Biochemist: One phenylalanine on a helix of the target has the binder's strand, loop and second helix all gathered around it. The target is a bacterial SsuA/THI5-like domain-containing protein, and the design is an 83-residue minibinder.

Target sequence: MEKYGYELELDIVGGRKAPTMAHRAKLALAGEIDFLSGLHHETYRERARGEKRLVYLAQAQNNWDDRLLAPPKIAGFRDLSGKKIICHTKAPCVAGNLRAVLESCGLRPDEIHIEATEVASGKHLDFVDRVLSGDADAALVDMPFDLYGQKKGLHIVDLPDRPVIHNTTLCVTTDYIKANRETVISFLKGFIEAVHFFKTRPEEVVRILKANLARRYGLEEEEYYAHLQREWARLLSKKPYPLPSAIENVYALDVGKDPAMKSIGPMEPWDLHYLRVIDDSGFIDKLYAS

Starting binder: MEDDFDFDFEELFKFFAEDGDEDEDDPDFVLRRLKDLSREDMITFFMFYIIYMAVHPDFEDPEEFRDFLKHVMAMVLRGLREE

The two are predicted to dock like this:
């Protein structure tokens, strides 16, 4: 029976008009939603109120994946001092990470000039073009727009890696786990198999990416989608444990600074028992052994 | 044959702040019901999830999102079954 392959009630909401984190948390606690992706500081806010039923189960992407494009005359981070850097939002997960990286390299706060401009993801070509024209000195862009800029003579500024909790955090309630333990384990196995598919079937993934994104991006060459697949295959973890440093870096951007939430430890929402059960069974090792 | 894969995004959007909360830049998903997913369904959904989170597309209307979702998942399922 192939009704688009699915017989489930699937509520997928994304973007800036998505339900608030507080509202998503309430729906999950009321049993209206079985699974959420991400809740950032709201889980810590709920714990500060004594509500501990929201837990994180897995994290496959633990790396900052934005790219800083600039002309070759900006050879390294030192050349960014006083320069105009554009990015698509002031949100901590974008501008805050960039600022943190530049400060870790030794730039003073008064040397760092980030101008945030909201764009749809498909408009990062405009950011690249603004650097090419000299309207901005550098731009923080998503893949594959870094490759577009490189083909036009820009380069990626070499910056240190930054562990972060990326958008792939799996969240459920402990009430759901208690009633549906085997479903949660099967769900995590499905996630692990999807990561395996993405990493080990590059030609198929590239075909899917190109077929669904080329028109939206205005980038028709397969090379862009091969670049995207290759980089994300490298970033996705075979065993989707969070990195403690990734948790700490995201926590430090705002949660650890908030008097209401900072008493809650960074690791408290994470329940890695179920992932550990799958890992210890040899499921993941066996999947990659063939 | 019933093709009720479509979602009612308009009702969800009516619930949410018209002003936006400054903490709402995170592109999050919710799955209303996990029960009764087959192994293939879970893999197919998570491939869509990985792709969506990797590329963060903004859609002007819910029909575009629904078409993107349907097309990605159909291609993934086909690829999974050809293995």
């Amino acid at each position: 029976m192939e009704k688009y392959g699915y017989e489930l009630e699937l509520d997928i909401v994304g973007g800036r008009k998505a339900p608030t984190m507080a509202h998503r948390a309430k729906l999950a606690l009321a049993g209206e939603i079985d699974f959420l992706s991400g809740l950032h500081h709201e889980t810590y806010r709920e714990r500060a109120r004594g509500e501990k039923r929201l837990v994180y189960l897995a994290q496959a992407q633990n790396n900052w994946d934005d790219r800083l494009l600039a002309p070759p005359k900006i050879a390294g981070f030192r050349d960014l001092s006083g320069k105009k850097i554009i990015c698509h939002t002031k949100a901590p997960c974008v501008a805050g990470n960039l600022r943190a990286v530049l400060e870790s390299c030794g730039l003073r706060p008064d040397e760092i000039h980030i101008e945030a401009t909201e764009v749809a993801s498909g408009k990062h070509l405009d950011f690249v073009d603004r650097v090419l024209s000299g309207d901005a000195d550098a731009a923080l862009v998503d893949m594959p727009f870094d490759l577009y800029g490189q083909k036009k003579g820009l380069h990626i500024v070499d910056l240190p890696d930054r562990p972060v909790i990326h958008n792939t955090t799996l969240c459920v309630t402990t009430d759901y786990i208690k009633a549906n333990r085997e479903t949660v384990i099967s769900f995590l196995k499905g996630f692990i198999e999807a990561v395996h598919f993405f990493k080990t079937r590059p030609e198929e993934v590239v075909r899917i990416l190109k077929a669904n994104l080329a028109r939206r991006y205005g980038l028709e060459e397969e090379e862009y989608y091969a670049h995207l697949q290759r980089e994300w295959a490298r970033l996705l973890s075979k065993k989707p444990y969070p990195l403690p440093s990734a948790i700490e870096n995201v926590y430090a951007l705002d949660v650890g600074k908030d008097p209401a939430m900072k008493s809650i430890g960074p690791m408290e929402p994470w329940d890695l028992h179920y992932l550990r059960v799958i890992d210890d069974s040899g499921f993941i090792d066996k999947l990659y052994a063939s | 044959m019933e093709d009720d894969f479509d979602f009612d995004f308009e009702e969800l959007f009516k619930f949410f702040a018209e002003d936006g909360d400054e903490d709402e830049d995170d592109p999050d998903f919710v799955l209303r019901r996990l029960k009764d997913l087959s192994r293939e369904d879970m893999i197919t959904f998570f491939m869509f999830y990985i792709i969506y989170m990797a590329v963060h597309p903004d859609f002007e209307d819910p029909e575009e999102f629904r078409d993107f979702l349907k097309h990605v998942m159909a291609m993934v399922l086909r690829g999974l079954r050809e293995e």

Structural biologist: That is the target's Phe187, part of a hydrophobic surface beside an exposed strand. All structures and binding effects here are computed, not measured. Each trial modifies the working design, meaning the best so far, and is compared with it.

Biochemist: Do F5T, Y52F and E83D raise, lower or preserve predicted binding?

Structural biologist: They preserve it, so the starting design stays. At the binder's tail, the shorter Asp83 keeps the salt bridge to target Arg201. Loop position 5 has no stable contact either way, and position 52 in helix 2 loses only a glancing one.

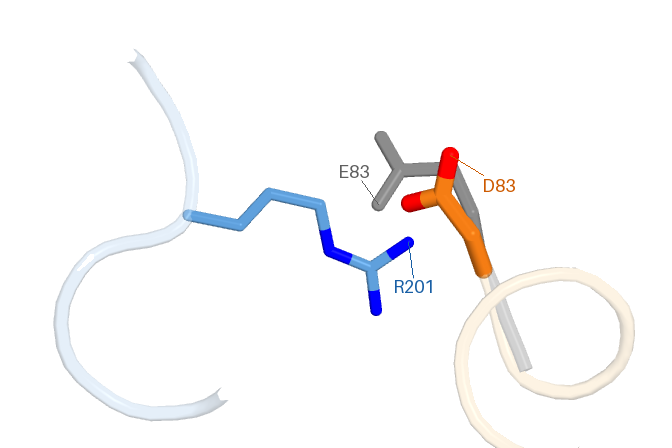
E83D beside target Arg201, with the old side chain gray, the new one orange and target residues blue. The close-ups each come from a single predicted structure, whose polar contacts are dashed; the description keeps to bonds found in a majority of the models.

Biochemist: I need a binder at least as good as the working design. Do D3E, R32K and L69F clear that bar?

Structural biologist: They match it in the prediction and are not kept. The binder's loop Lys32 gains a salt bridge to target Asp11 and backbone pairing with Glu9, while position 69 in helix 3 loses target Leu10. These changes may cancel. Position 3 stays unengaged.

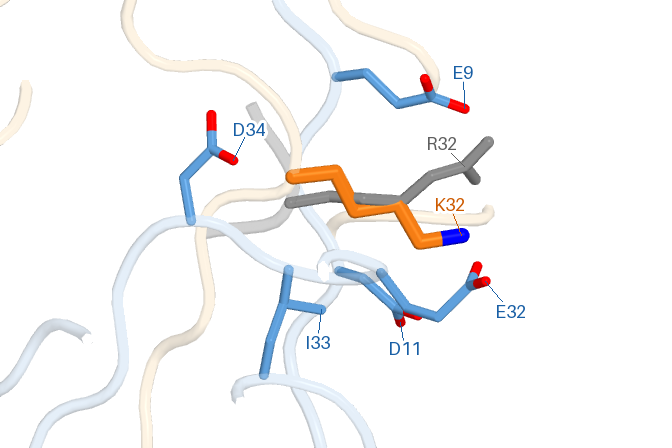
R32K near target Glu9, Asp11 and Asp34.

Biochemist: Are D41E, Y49Q and R81E bad news?

Structural biologist: Neither good nor bad for predicted binding, and we leave them out. In binder helix 2, Tyr49 lies against target Ser37, Thr168, Leu170 and Phe191, hydrogen-bonding to nearby backbone. Glutamine only grazes that site, so the ring appears dispensable here. Binder position 41 loses target Tyr6, and 81 has no partner.

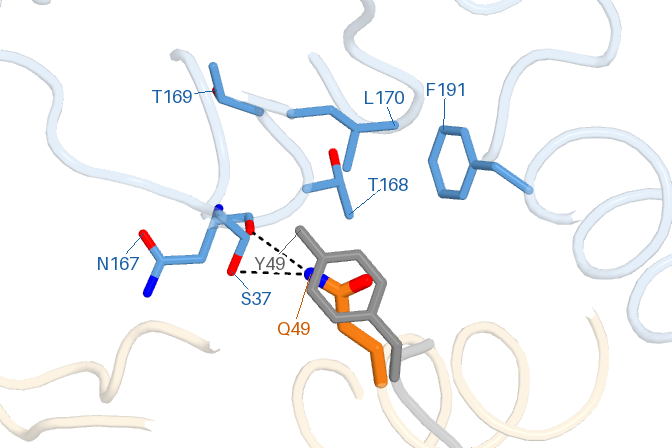
Y49Q among target Ser37, Thr168, Leu170 and Phe191.

Biochemist: Which way do V30D and Y49F move binding?

Structural biologist: They raise predicted binding and enter the working design. On the binder's strand, Val30 rests against target Arg24, Ile33 and Leu36. Aspartate gives up Leu36 but forms a salt bridge with Arg24, plausibly a better match for that positive charge. Binder Phe49 keeps tyrosine's packing without its hydrogen bonds. The pose shifts too, and neither substitution can take sole credit.

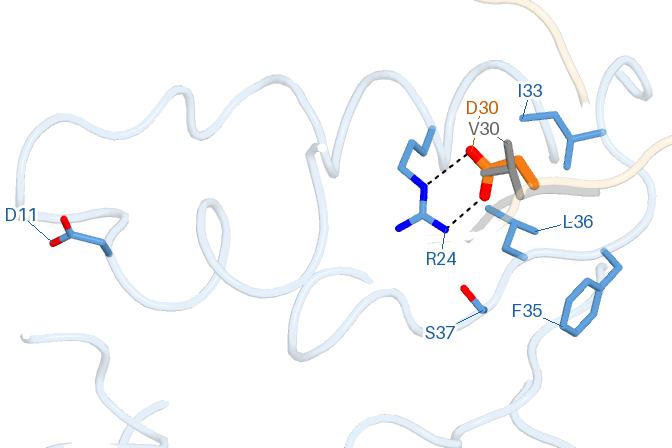
V30D with target Arg24, Ile33 and Leu36.

Biochemist: Do D28H, F29L and P62E measure up to that design?

Structural biologist: They surpass it in the model, and all are carried forward. The binder's loop His28 trades a salt bridge with target Arg24 for packing against Ala18 and Arg24. With binder Asp30 already pairing with that arginine, a second acid may be unnecessary. Binder Leu29 keeps its backbone bonds to target Ser37, and Asp30 gains a hydrogen bond there as the pose adjusts. Position 62 in helix 3 makes no contact. The individual contributions are unresolved.

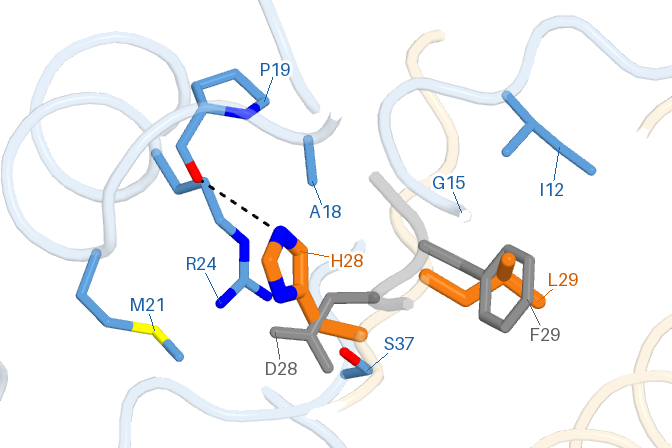
D28H and F29L near target Ala18, Arg24 and Ser37.

Biochemist: Is there any harm in E18V and L31V?

Structural biologist: No predicted harm or benefit, so we keep neither. On the binder's strand, the smaller Val31 loses target Ile12 and Phe187 but touches Leu10 and Phe35. Its backbone still pairs with target Asp34 and Phe35, which may matter more than side-chain reach. Loop position 18 stays free.

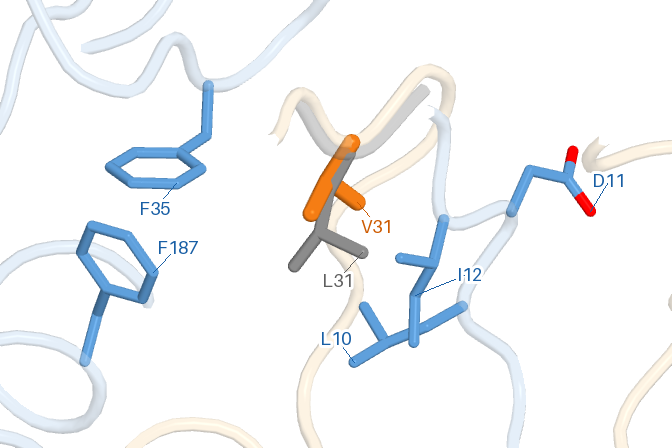
L31V among target Leu10, Ile12, Phe35 and Phe187.

Biochemist: What do H56Y and K70R do?

Structural biologist: They preserve predicted binding and are set aside. Arg70 in binder helix 3 reaches target Glu9 for a salt bridge, while loop position 56 loses faint contacts around target Ser121. An extra charge pair evidently need not improve the whole.

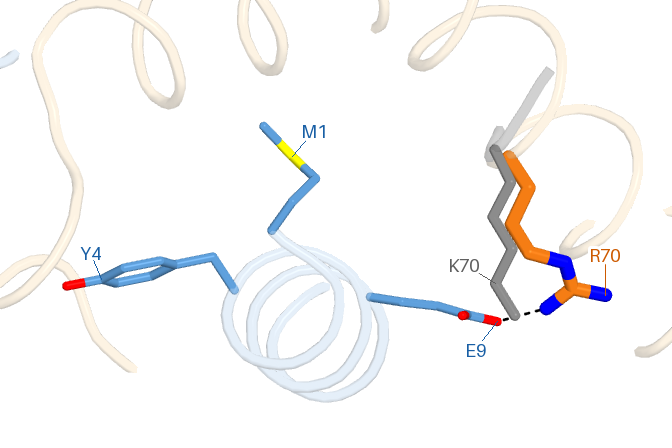
K70R with target Met1, Tyr4 and Glu9.

Biochemist: Does L31V with F15V meet the bar?

Structural biologist: It ties in the prediction, leaving the working design unchanged. Binder Val31 again keeps its backbone pairing. In helix 1, replacing Phe15 removes packing against target Lys90 and Pro92, while helix 2 picks up hydrophobic contacts that may compensate.

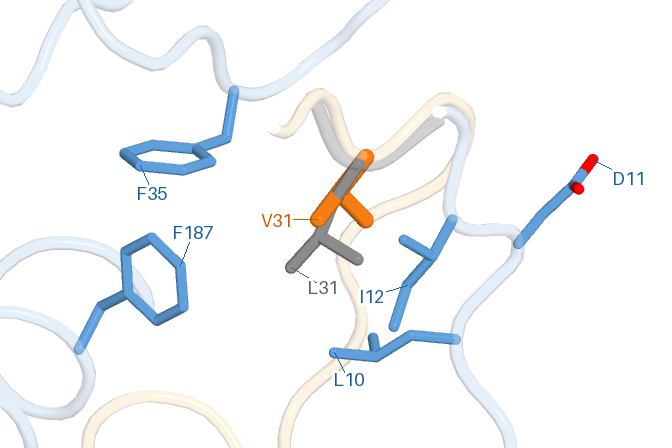
L31V beside target Leu10, Phe35 and Phe187.

Biochemist: Do D4N and D61Q spell trouble?

Structural biologist: Predicted binding is about level, and neither is retained. Both remove negative charges from binder loops. Position 4 has no partner, and Asp61 only brushes target Arg16. The salt bridge from binder Glu64 to target Arg216 also disappears without evident cost.

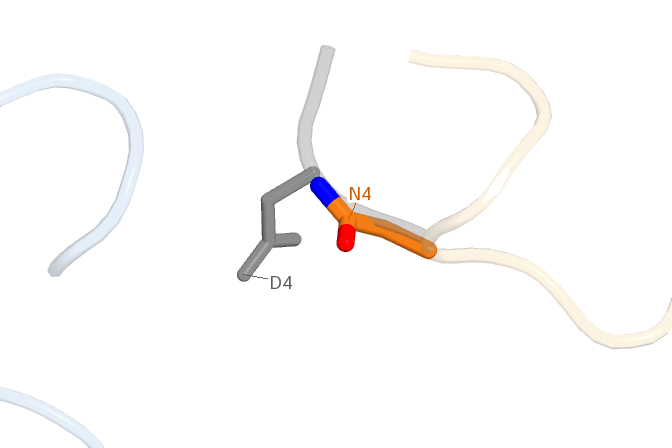
D4N, with the old binder laid onto the new pose and no target residue close enough to draw.

Biochemist: Do E18V, R33K and I51L raise, lower or preserve binding?

Structural biologist: They lower it in the model and are dropped. In binder helix 2, Leu51 adds target Phe198 to the existing Leu209 contact, and loop position 33 remains marginal. But the pose shifts, separating binder Leu34 from target Tyr176 and binder Phe68 from target Leu213. E18V was tolerated earlier, so I suspect the other substitutions, perhaps the altered branching at 51.

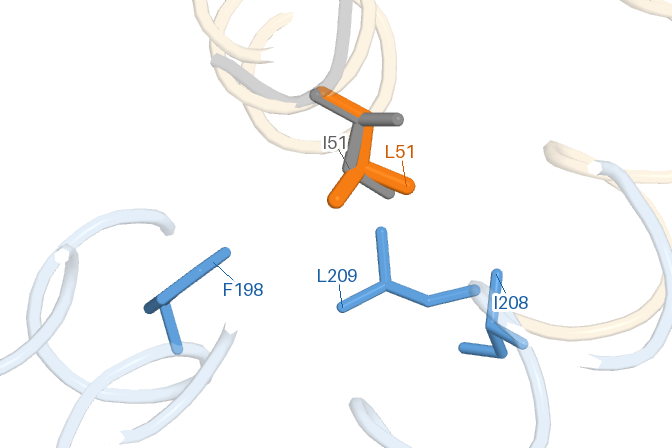
I51L against target Phe198, Ile208 and Leu209.

Biochemist: Do K14R, R33Y and A54V hold their own?

Structural biologist: No, their predicted binding falls short, so they are discarded. Each gains something: binder Arg14 a salt bridge to target Glu7, Tyr33 a backbone bond to target Asp34, and Val54 contact with target Leu228 alongside Trp232. Yet binder Asp30 loses its hydrogen bond to target Ser37. Extra bulk at 54 in helix 2 might drive the shift in pose, but that is not isolated.

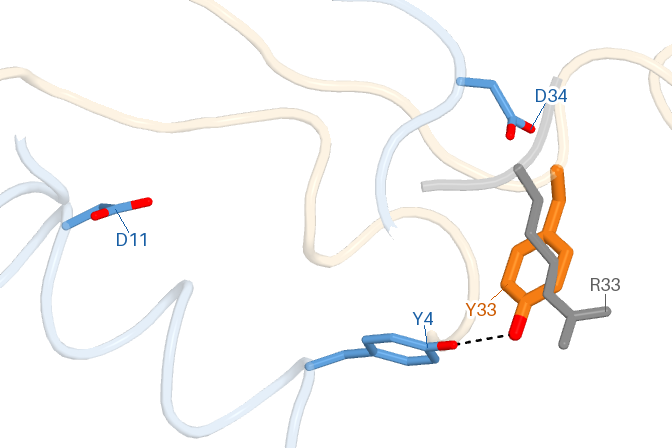
R33Y near target Tyr4, Asp11 and Asp34.

Biochemist: Are E22F, A54I and F65Q bad news?

Structural biologist: Yes, very bad for predicted binding, and none is kept. The binder takes a different pose. In helix 3, Phe65 lies on target Gly15, where the lack of a side chain lets a flat ring approach; glutamine loses that contact. Binder Ile54 still touches target Trp232, and loop position 22 touches nothing. Either the lost ring or crowding at 54 could be responsible.

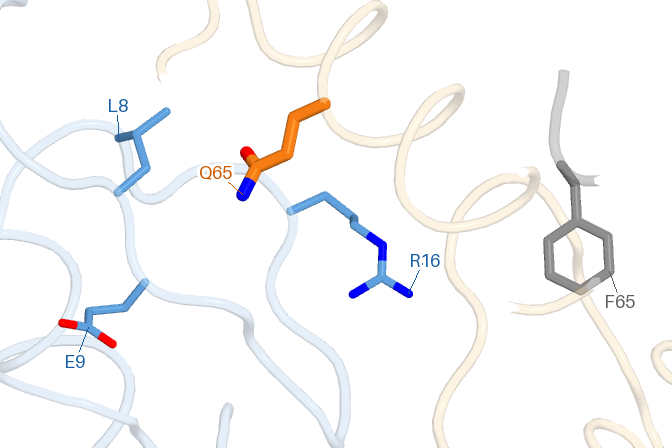
F65Q near target Leu8, Glu9 and Arg16, with the old binder laid onto the new pose.

Biochemist: Where do K35E and V72A take binding?

Structural biologist: Far lower in the prediction, so both are rejected. The binder's loop Glu35 hydrogen-bonds to target Tyr176 but brings negative charge close to target Asp34. In helix 3, Ala72 replaces valine's packing on target Asn212 with a backbone bond, and binder His71 loses its hold on that asparagine. Repulsion and lost packing are both plausible causes.

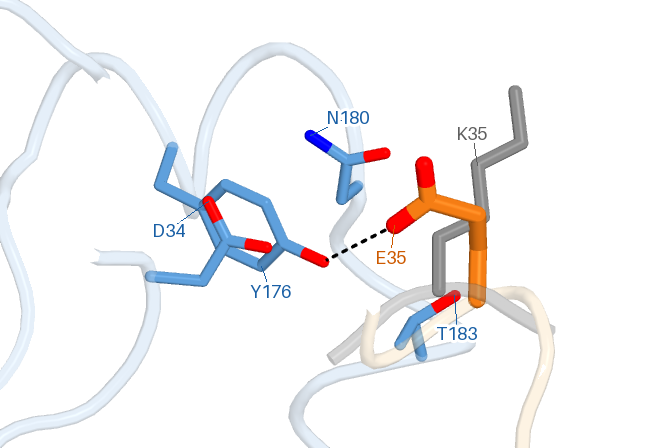
K35E among target Asp34, Tyr176, Asn180 and Thr183.

Biochemist: Do K14I, F15Y and R32D clear the bar?

Structural biologist: They fall below it in the model and are not adopted. Binder helix 1 finds new partners, with Ile14 on target Leu10 and Tyr15 leaving target Lys90 and Pro92 for a patch around Val13 and Pro19. Binder Asp32 loses arginine's salt bridge and backbone pairing with target Asp11, pairing with Asp34 instead. Lysine was tolerated at 32, so I suspect the charge reversal.

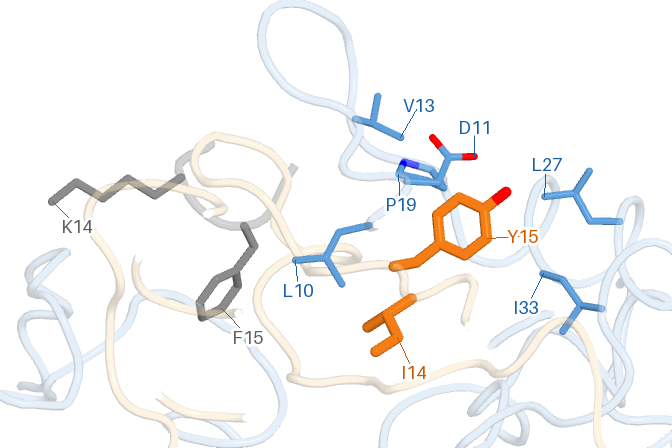
F15Y and K14I near target Leu10, Val13 and Pro19, with the old binder laid onto the new pose.

Biochemist: Would P27V and L37K hurt?

Structural biologist: They are predicted to be neutral and stay out. Both lie in binder loops. Val27, which has the backbone NH that proline lacks, makes a backbone hydrogen bond to target Asn167, and Lys37 leans on target Leu10. Lost helix 2 contacts with target Ser186 and Gly190 may offset those gains.

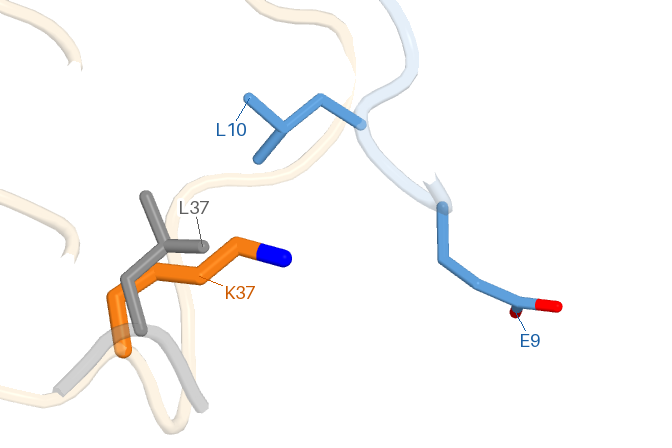
L37K beside target Glu9 and Leu10.

Biochemist: How do E62S, F65Y and L69F affect binding?

Structural biologist: They sharply lower predicted binding, and we drop them. All sit in binder helix 3. Ser62 skims target Gly14, Tyr65 loses the contact with target Gly15, and Phe69 has no stable partner. Binder Asp30 also loses target Leu36 and Ser37. L69F was tolerated in the starting design, while both replacements of Phe65 accompany large losses. That points to 65, where even an added hydroxyl may fit poorly, though it never changes alone.

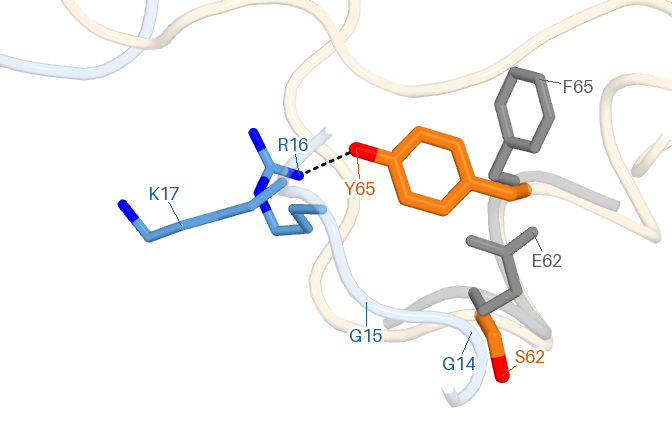
F65Y and E62S near target Gly14, Gly15 and Arg16.

Biochemist: Are F15V and M73L at least as good as the working design?

Structural biologist: They match it computationally and are not taken up. Binder Val15 again lacks target contacts, while Leu73 in helix 3 keeps methionine's contact with target Leu10 and adds Leu8. Either hydrophobic side chain seems to suit that spot.

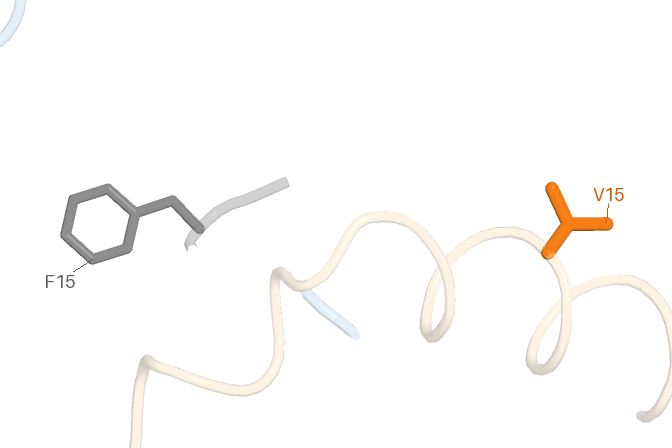
F15V, with the old binder laid onto the new pose and no target residue close enough to draw.

Biochemist: Which design is best overall?

Structural biologist: The one carrying D28H, F29L, V30D, Y49F and P62E. Its predicted binding is far better than the start's, with a confidently modelled interface.

Final binder: MEDDFDFDFEELFKFFAEDGDEDEDDPHLDLRRLKDLSREDMITFFMFFIIYMAVHPDFEDEEEFRDFLKHVMAMVLRGLREE

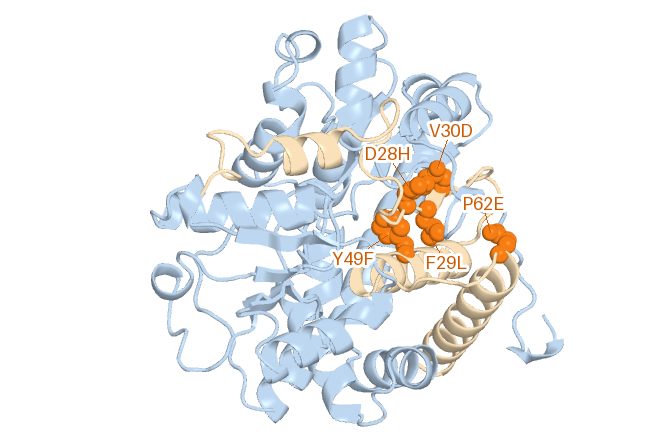
The final complex, with the target pale blue, the binder pale orange and side chains that differ from the start as orange spheres.

Biochemist: So what does this target want from a binder?

Structural biologist: The predictions favor a hydrophobic helix beside a backbone-paired strand. Binder Met42, Phe45, Phe46, Met47, Phe49 and Ile50 cover the target surface around Phe187, Phe191 and Phe198, though of these only 49 is varied, and it tolerates glutamine. Binder positions 29 to 32 pair with target backbone, with leucine or valine at 31. The favored combination has an acid at 30 facing target Arg24, histidine at 28 and leucine at 29.

More tentatively, since substitutions come in groups, they favor keeping the binder's positive charge at 32 near target Asp11, Ile51 on target Leu209, a small Ala54 against target Trp232, Phe65 over target Gly15, and Val72 on target Asn212. Avoid acids at binder positions 32 and 35, extra bulk at 54 and polar groups at 65, and distrust any new contact that comes at the cost of established ones.